Scientist: The target is a MarR family winged helix-turn-helix transcriptional regulator from Streptomyces: MTSRTTALDRLLTLAGRLTEVMERGMAERGLNRAQATLLMVLHHGGPTVQRGLSQALGVTPRHVTGLVDTLEAEGWVERRPHPTDRRASMVTLTTKGEAAVTTMNEERRNWAEQLFAKVPESELHTFIAILDTLDSCVAPKGEQPHCAS

The starting antibody Fv, with heavy (HC) and light (LC) chains each numbered sequentially, is: VH: QVQLPESGPRLVKPSETLSLTCSVSGESSSSDGEYLTWIRQHPGKGLEWIGNIRENGDTYYSPSLKTRLTISIDTSKNQFYLRLNSATAADTAVYYCARSQGILTDKHKPYVRTRVWGQGTTVTVSS VL: DIVMTQSPLSLPVTPGEPASISCRSSQSLLTFNFVDILDWYLQKPGQSPQLLIYLARLRSSGVPDRFSGSGSGTYFTLKISRVEAEDVGVYYCMQTNETPPTFGQGTKVEIK

Computed backbone of the complex, before any changes:
């Protein structure tokens, strides 16, 4: 097993464990990944029509309608009138939704501090640079990798 | 409709203070997501973010300009201001004021979705 | 500072044909809350910049469907499915994931 093979195996194993921890944290709040992502899009983008959410999440309009209906019923989001199109509505975070996003972001920030607590700052910067280099080598399906020699 | 006229062109001598005023007109949402922003465009070059201010007075500055930079607001006049001390030739640019929409739950990150831009004013720093 | 690199810097186009502009960041723009913090602006000749695309793929109000954004992490693409004469100008990508917000160098789109 080469050093490169060892590094890849360790990365995949750690990524799997970290993903489980994050999904468990979302589940404790009653949210799955799709729901949490929808709330984050509204957090960063502000009020958004359902077609925009379909684009951002990469899912069908019917799927978005189901997500929004569930999130609205549970009080995370609400529909408000579109400012210029009276037939459309804007999906908007409620106070409950904003508080949840804020709390999740703070908890994740605190977890990152704990996770990297024993990693010197210089090594952390190097680690981030390596991850970004690797990211440039992993192309989405149907696209060319962007690794330069 | 929101309009953001900047004060007219300026010729500024090196070491002097560059001062600009942006008048804010039209309706604005006073929600927690709105910032007033300064951005500049260097001759023949791209855009550079300078800083922004919330209506409550909280400011966020570009680290490279922070020691020379003051952004302030006068809500009674619907104006906000840029002061850049100790001007140099590198400060020659078209200066835009703008409205940006932000997300406040990450207070260390300035917001930058900039939907409304002023027409720009040229400032030249030259002897 | 996050460095944003656009390609190409000059893009001559024929009306009716597709066009594509890329933007690469020196750091990932995907936040740990699953959203890419990348915007696209268009500055038409003699005008101020205008917001075109935000969060990598959402069209701003009034932006035609022929504009689309894609990509994630460190590599992003703006596509125009059928270029029109009014689409000429300089296109900028911008990140706001880290302070200070930074722009790409610009891509000048002009008619052949």
């Amino acid at each position: 097993m080469t050093s490169r093979t060892t590094a890849l195996d360790r990365l995949l194993t750690l990524a799997g464990r970290l993903t489980e921890v994050m999904e468990r944290g979302m589940a404790e709040r009653g949210l799955n990944r799709a729901q949490a992502t929808l709330l984050m899009v509204l957090h960063h983008g502000g009020p958004t029509v359902q077609r925009g959410l379909s684009q951002a999440l990469g899912v069908t309009p019917r799927h978005v309608t189901g997500l929004v209906d569930t999130l609205e019923a549970e009080g995370w989001v609400e529909r408000r009138p579109h400012p210029t199109d009276r037939r459309a509505s804007m999906v908007t975070l409620t106070t409950k939704g904003e508080a949840a996003v804020t709390t999740m972001n703070e908890e994740r920030r605190n977890w990152a501090e704990q996770l990297f607590a024993k990693v010197p700052e210089s090594e952390l910067h190097t680690f981030i640079a390596i991850l970004d280099t690797l990211d440039s080598c992993v192309a989405p399906k149907g696209e060319q990798p962007h690794c330069a020699s | 409709q929101v309009q953001l006229p900047e004060s007219g062109p300026r010729l500024v001598k090196p070491s002097e203070t560059l001062s600009l005023t942006c008048s804010v007109s039209g309706e604005s949402s006073s929600s927690d997501g709105e910032y007033l922003t300064w951005i500049r465009q260097h001759p023949g070059k791209g855009l550079e973010w300078i800083g922004n201010i919330r209506e409550n007075g909280d400011t966020y500055y570009s680290p490279s300009l922070k020691t020379r930079l003051t952004i302030s607001i006068d809500t009674s006049k619907n104006q906000f201001y840029l002061r850049l001390n100790s001007a140099t030739a590198a400060d020659t640019a078209v200066y835009y004021c703008a409205r940006s929409q932000g997300i406040l739950t990450d207070k260390h990150k300035p917001y930058v979705r900039t939907r409304v831009w002023g027409q720009g004013t040229t400032v030249t720093v030259s002897s | 500072d996050i460095v944003m690199t656009q390609s190409p810097l000059s893009l001559p186009v024929t009306p009716g044909e597709p066009a594509s502009i890329s933007c690469r960041s020196s750091q990932s723009l995907l936040t740990f809350n699953f959203v890419d913090i990348l915007d696209w602006y268009l500055q038409k000749p003699g005008q101020s910049p205008q917001l075109l695309i935000y969060l990598a793929r959402l069209r701003s109000s009034g932006v035609p469907d022929r504009f689309s954004g894609s990509g994630s992490g460190t590599y992003f693409t703006l596509k125009i499915s059928r270029v029109e004469a009014e689409d000429v100008g300089v296109y900028y990508c911008m990140q706001t994931n880290e302070t200070p917000p930074t722009f790409g160098q610009g891509t000048k789109v002009e008619i052949k």

Colleague: Every structure and every effect on binding here comes from computation, not from an experiment.

Scientist: Does HC Asp106Glu + LC Phe34His improve recognition of the target?

Colleague: No, predicted recognition worsens. HC Asp106 starts out in a salt bridge with target Arg109, and LC Phe34 rests against target Met22 and Arg33. The variant has no reliable pose. The longer acid or the more polar ring could be responsible, but their effects cannot be separated.

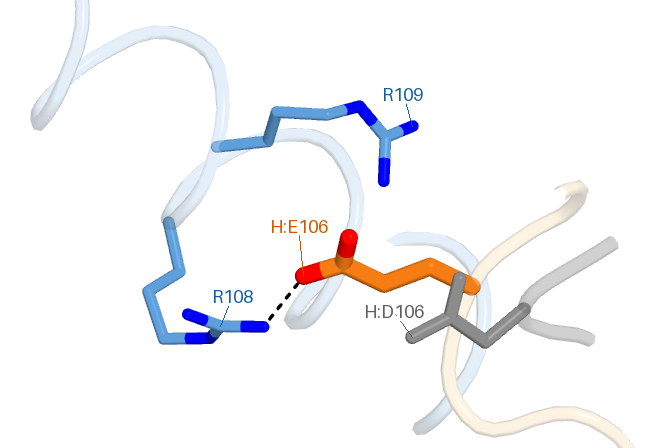
HC Asp106Glu is shown near target Arg108 and Arg109, with the old side chain gray, the new one orange and target residues blue. In every panel, a dashed line is a polar contact in that particular model; the text counts only contacts that most of the models share.

Scientist: Is HC Arg113Asp a stronger binder, a weaker one, or no different?

Colleague: A weaker binder, by prediction. HC Arg113, in CDR-H3, lies against target Gly45 and hydrogen-bonds to its backbone. The variant cannot be placed confidently, but a short aspartate probably lacks both the reach and the donor groups to keep that bond.

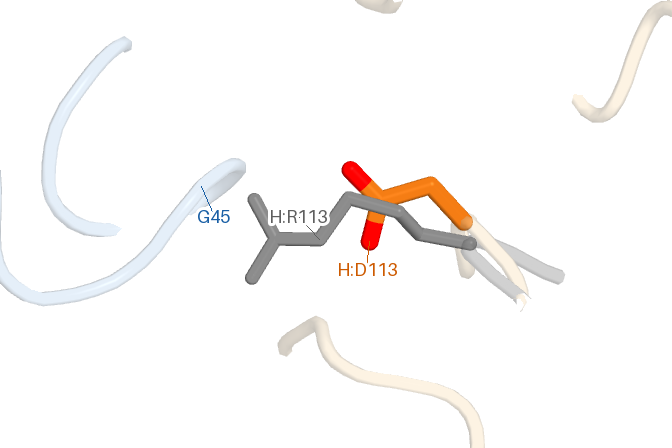
HC Arg113Asp is shown with target Gly45.

Scientist: Rate LC Asn33Phe as positive, negative or null for affinity.

Colleague: Positive, the prediction says, and it becomes the current lead. In CDR-L1, the asparagine leans only on target Met40, whereas phenylalanine also reaches Met26, Ala36 and Thr37. That largely nonpolar helical patch seems to suit a broad aromatic ring better than a small amide. LC Arg57 also gains contact with target Gln55.

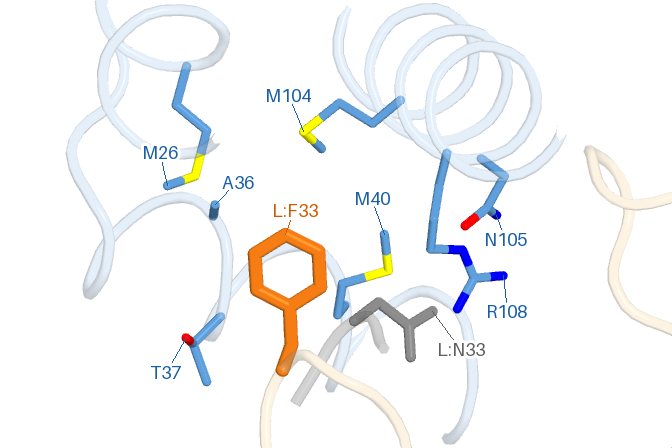
LC Asn33Phe is shown among target residues including Met26, Ala36, Thr37 and Met40.

Scientist: Does LC Gln27Asn give the target a stronger partner than the current lead?

Colleague: No, a roughly equivalent one in the model, so it is not kept. The CDR-L1 glutamine only grazes target Asp132, and the shorter asparagine brushes Ile128 and Asp132. Neither amide appears to contribute much.

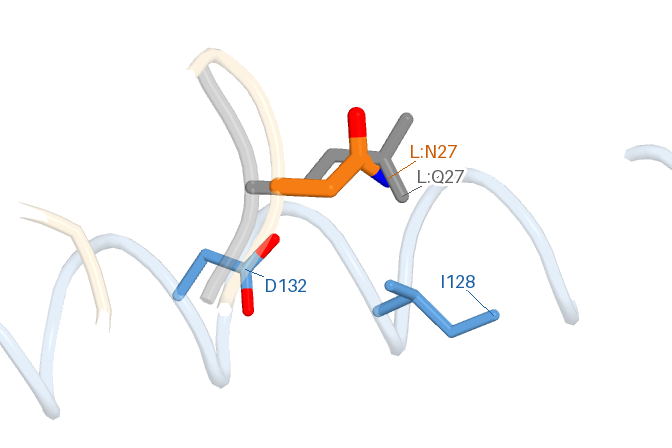
LC Gln27Asn is shown with target Ile128 and Asp132.

Scientist: I only have budget for variants that improve binding. Does LC Ser28Arg + LC Phe33Leu + LC Leu55Gly qualify?

Colleague: It doesn't; predicted binding drops sharply. In the current lead, the LC Ser28 backbone hydrogen-bonds to target Asp132, LC Phe33 covers its nonpolar patch, and LC Leu55 in CDR-L2 meets target His44 and Gly45. No dependable pose emerges. Shrinking two hydrophobic side chains may cost packing, though the bulky arginine could also interfere.

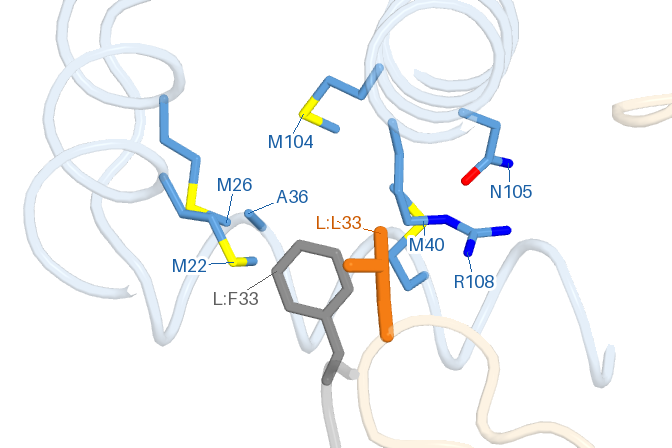
LC Phe33Leu is shown among target residues including Met22, Met26, Ala36 and Met40.

Scientist: Is the target recognized better with HC Arg113Tyr + LC Phe32Tyr + LC Leu55His?

Colleague: No, modelled recognition is far worse. HC Arg113 and LC Leu55 converge on target Gly45, while LC Phe32 sits against target Met22 and Arg108. Rings may fit poorly around the glycine, or the added hydroxyl at LC 32 may be unwelcome. Without a trustworthy pose, these remain guesses.

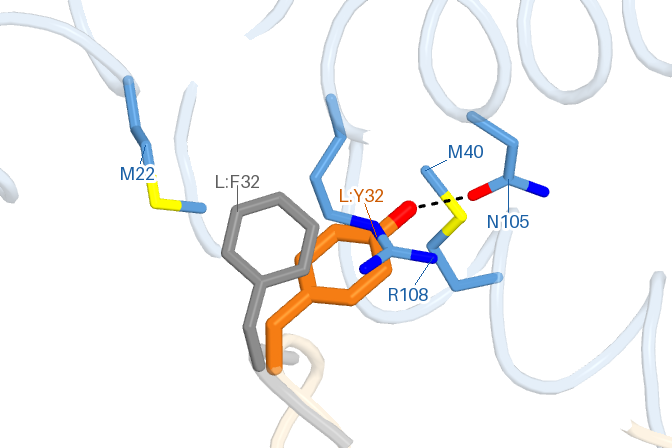
LC Phe32Tyr is shown with target Met22, Met40, Asn105 and Arg108.

Scientist: Where does HC Ile103Ser + HC Leu104Pro belong: stronger, weaker or unchanged?

Colleague: Much stronger, as computed, and both changes join LC Phe33 in the current lead. In CDR-H3, HC 103 trades packing against target His43 for a hydrogen bond to Glu98. HC Pro104 settles against that same glutamate, where leucine has no lasting contact. HC Asp106 gains contacts with target His43 and Thr102, although HC Arg113, LC Phe32 and LC Val35 lose some packing. Proline may hold the loop in a useful shape, but neither change can be credited alone.

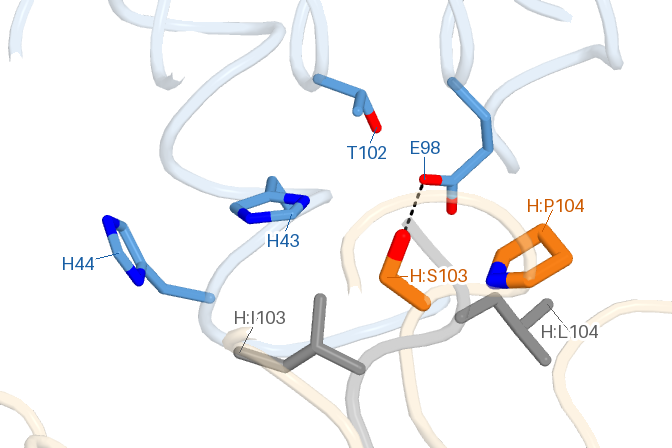
HC Ile103Ser + HC Leu104Pro is shown with target His43, His44, Glu98 and Thr102.

Scientist: Is LC Val35Ile positive, negative or null for affinity?

Colleague: Most likely null, by prediction, so the current lead stands. Valine in CDR-L1 just skims target Val41, while the larger isoleucine fits against Met40, Val41 and His44. Losses elsewhere, including the salt bridge from HC Asp106 to target Arg109, may cancel that gain.

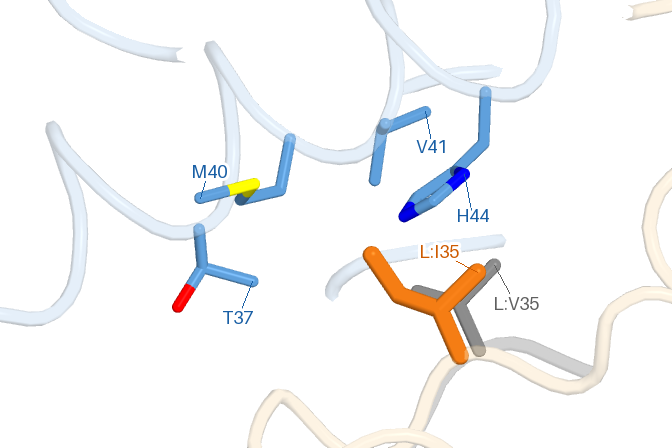
LC Val35Ile is shown with target Thr37, Met40, Val41 and His44.

Scientist: Would HC Asp106Lys + HC His108Ala + HC Val112Pro make a stronger partner?

Colleague: No, a weaker one is expected. HC Asp106 hydrogen-bonds to target His43, Asn105 and, through its own backbone, Thr102, besides pairing with Arg109. Lysine keeps none of this. HC 108 goes from resting on target Arg109 to grazing His43, and HC 112 loses target His44 and Gly45. A new salt bridge from HC Lys107 to target Glu106 apparently cannot compensate.

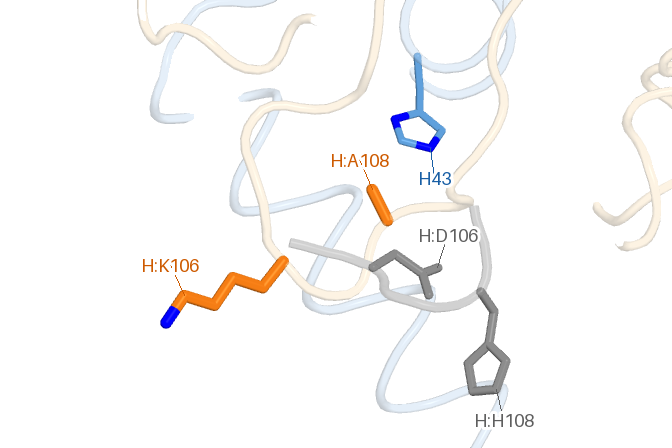
HC Asp106Lys + HC His108Ala is shown near target His43, with the old binder overlaid on the new pose.

Scientist: Does HC Asp32Thr + HC Lys109Arg + LC Ser61Arg earn a place in my budget?

Colleague: It doesn't; computed binding goes down. HC 32, in CDR-H1, loses a faint contact with target Thr95. HC 109 swaps packing against target His43 for a hydrogen bond to His44, and LC 61 goes from brushing target His82 and Thr84 to hydrogen-bonding with Thr84. Meanwhile, HC Asp106 loses packing with target Thr102, and HC Arg113 its bond to the target Pro47 backbone. The new bonds may not repay those disturbances.

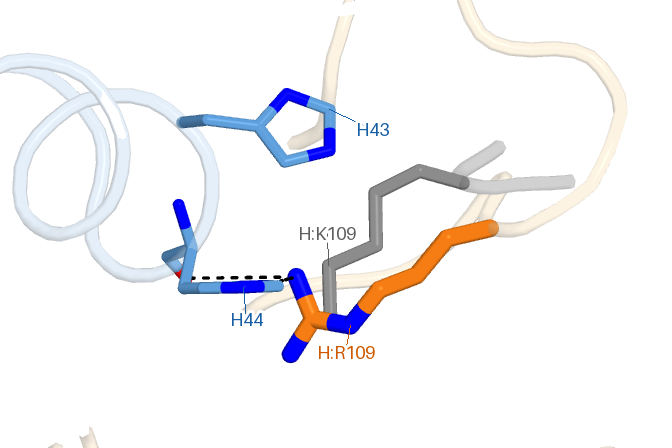
HC Lys109Arg is shown with target His43 and His44.

Scientist: Does recognition improve with HC Asp106Lys + HC Val112Pro + LC Asn97Phe?

Colleague: No, it is predicted to worsen. The polar network of HC 106 and the packing of HC 112 vanish again, while LC 97 in CDR-L3 has no stable contact either way. The pose shifts, and HC Ser103 and HC Thr105 lose hydrogen bonds. Charge reversal near target Arg109 is a plausible cause, but both lysine variants also carry HC Pro112, which could distort the loop.

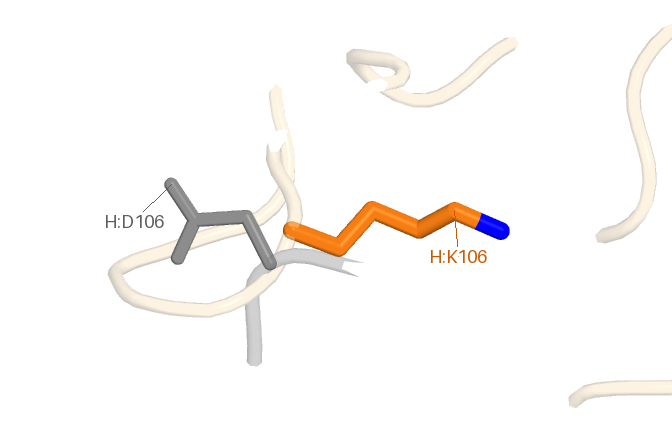
HC Asp106Lys is shown with the old binder overlaid on the new pose and no target residue near enough to draw.

Scientist: Sort HC Ser103Asp + LC Leu55Lys: stronger, weaker or no change?

Colleague: Far weaker, in the prediction. HC Ser103 hydrogen-bonds to target Glu98, so aspartate could bring like charges together. LC Leu55 sits against target His44 and Gly45, where lysine could bury a charge. The variant's placement is too uncertain to confirm either idea.

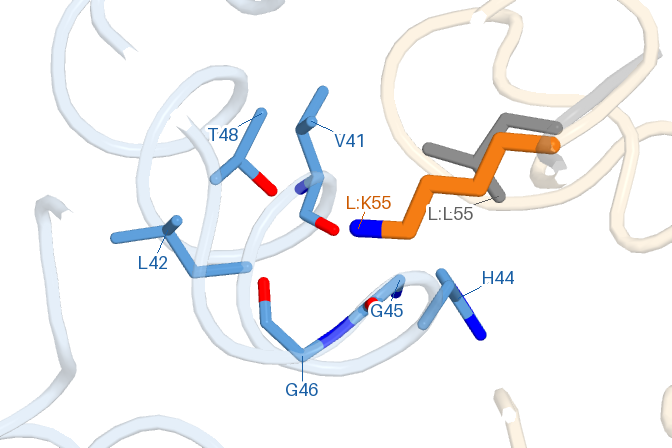
LC Leu55Lys is overlaid on the earlier design's pose, near target residues including Val41, His44 and Gly45.

Scientist: How does HC Pro104Tyr + LC Phe33Gly rate for affinity?

Colleague: Negative, as modelled. Tyrosine loses the proline's contact with target Glu98. Glycine makes a backbone hydrogen bond to target Arg33 but has no side chain to cover Ala36, Thr37 and Met40. The binder shifts, and HC Thr105 lets go of target Thr102. Both the missing ring and an altered CDR-H3 may contribute.

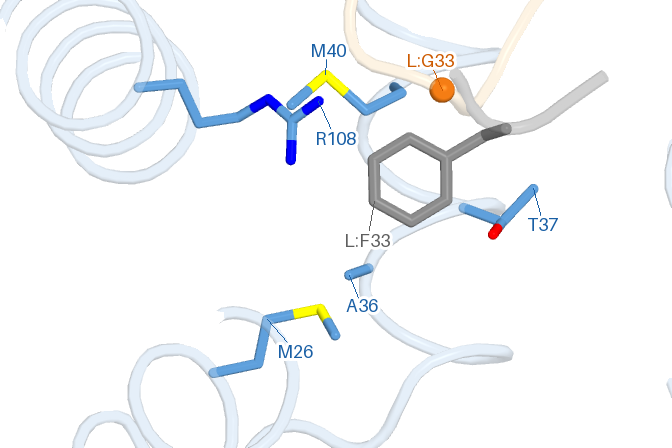
LC Phe33Gly is shown among target residues including Met26, Ala36, Thr37 and Met40.

Scientist: Does HC Pro110Ile + LC Val35Ile + LC Arg57Leu offer a stronger partner than the current lead?

Colleague: Yes, a stronger predicted partner, and all three changes are kept. LC 35 goes from skimming target Val41 to fitting against Met40 and Val41. LC 57 keeps its backbone hydrogen bond to target Gln55 but gives up a salt bridge with Glu143. HC 110 has no lasting contact before or after. Elsewhere, LC Tyr54 meets target Gly45, and LC Ser61 hydrogen-bonds to target His82. Since LC Val35Ile alone is about neutral, at least one companion change seems to matter, though the contacts don't reveal how.

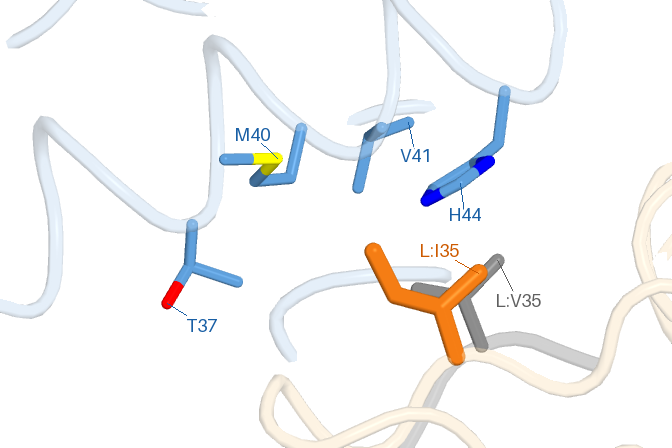
LC Val35Ile is shown beside target Thr37, Met40, Val41 and His44.

Scientist: Which design is best overall?

Colleague: The one carrying HC Ile103Ser + HC Leu104Pro + HC Pro110Ile + LC Asn33Phe + LC Val35Ile + LC Arg57Leu. Its interface is confidently modelled, and it is predicted to bind far better than the start: VH: QVQLPESGPRLVKPSETLSLTCSVSGESSSSDGEYLTWIRQHPGKGLEWIGNIRENGDTYYSPSLKTRLTISIDTSKNQFYLRLNSATAADTAVYYCARSQGSPTDKHKIYVRTRVWGQGTTVTVSS VL: DIVMTQSPLSLPVTPGEPASISCRSSQSLLTFFFIDILDWYLQKPGQSPQLLIYLALLRSSGVPDRFSGSGSGTYFTLKISRVEAEDVGVYYCMQTNETPPTFGQGTKVEIK

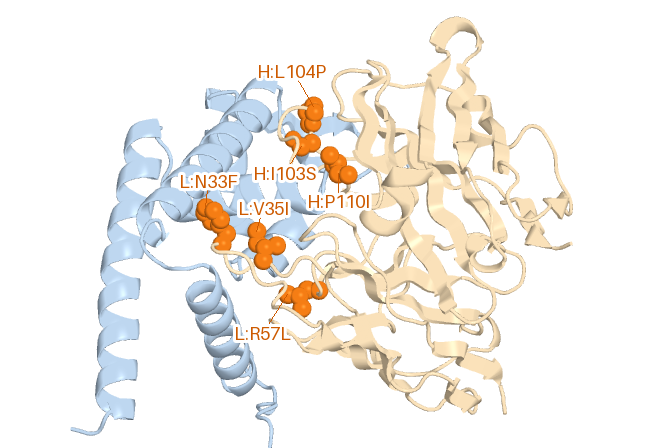
The whole final complex is shown with the target pale blue, the binder pale orange and side chains that differ from the start as orange spheres.

Scientist: What does this target want from a binder?

Colleague: The predictions favor hydrophobic packing from the light chain. Phenylalanine at LC 33, against target Met26, Ala36, Thr37 and Met40, is the only gain traced to a single change. Aliphatic side chains at LC 35 and LC 55 together cover target Met40, Val41, His44 and Gly45.

From CDR-H3, they favor a more polar fit: HC Ser103 paired with HC Pro104 near target Glu98, HC Thr105 bonding to target Thr102, aspartate at HC 106 facing target Asn105 and Arg109, and arginine at HC 113 reaching the target Gly45 backbone.

They argue against aspartate at HC 113 and, on the evidence of combined changes only, against shrinking LC Phe33, replacing HC Asp106, placing an acid at HC 103 or proline at HC 112, and making LC 55 tiny or polar. Extra contacts seem to offer little when they cost the existing CDR-H3 network.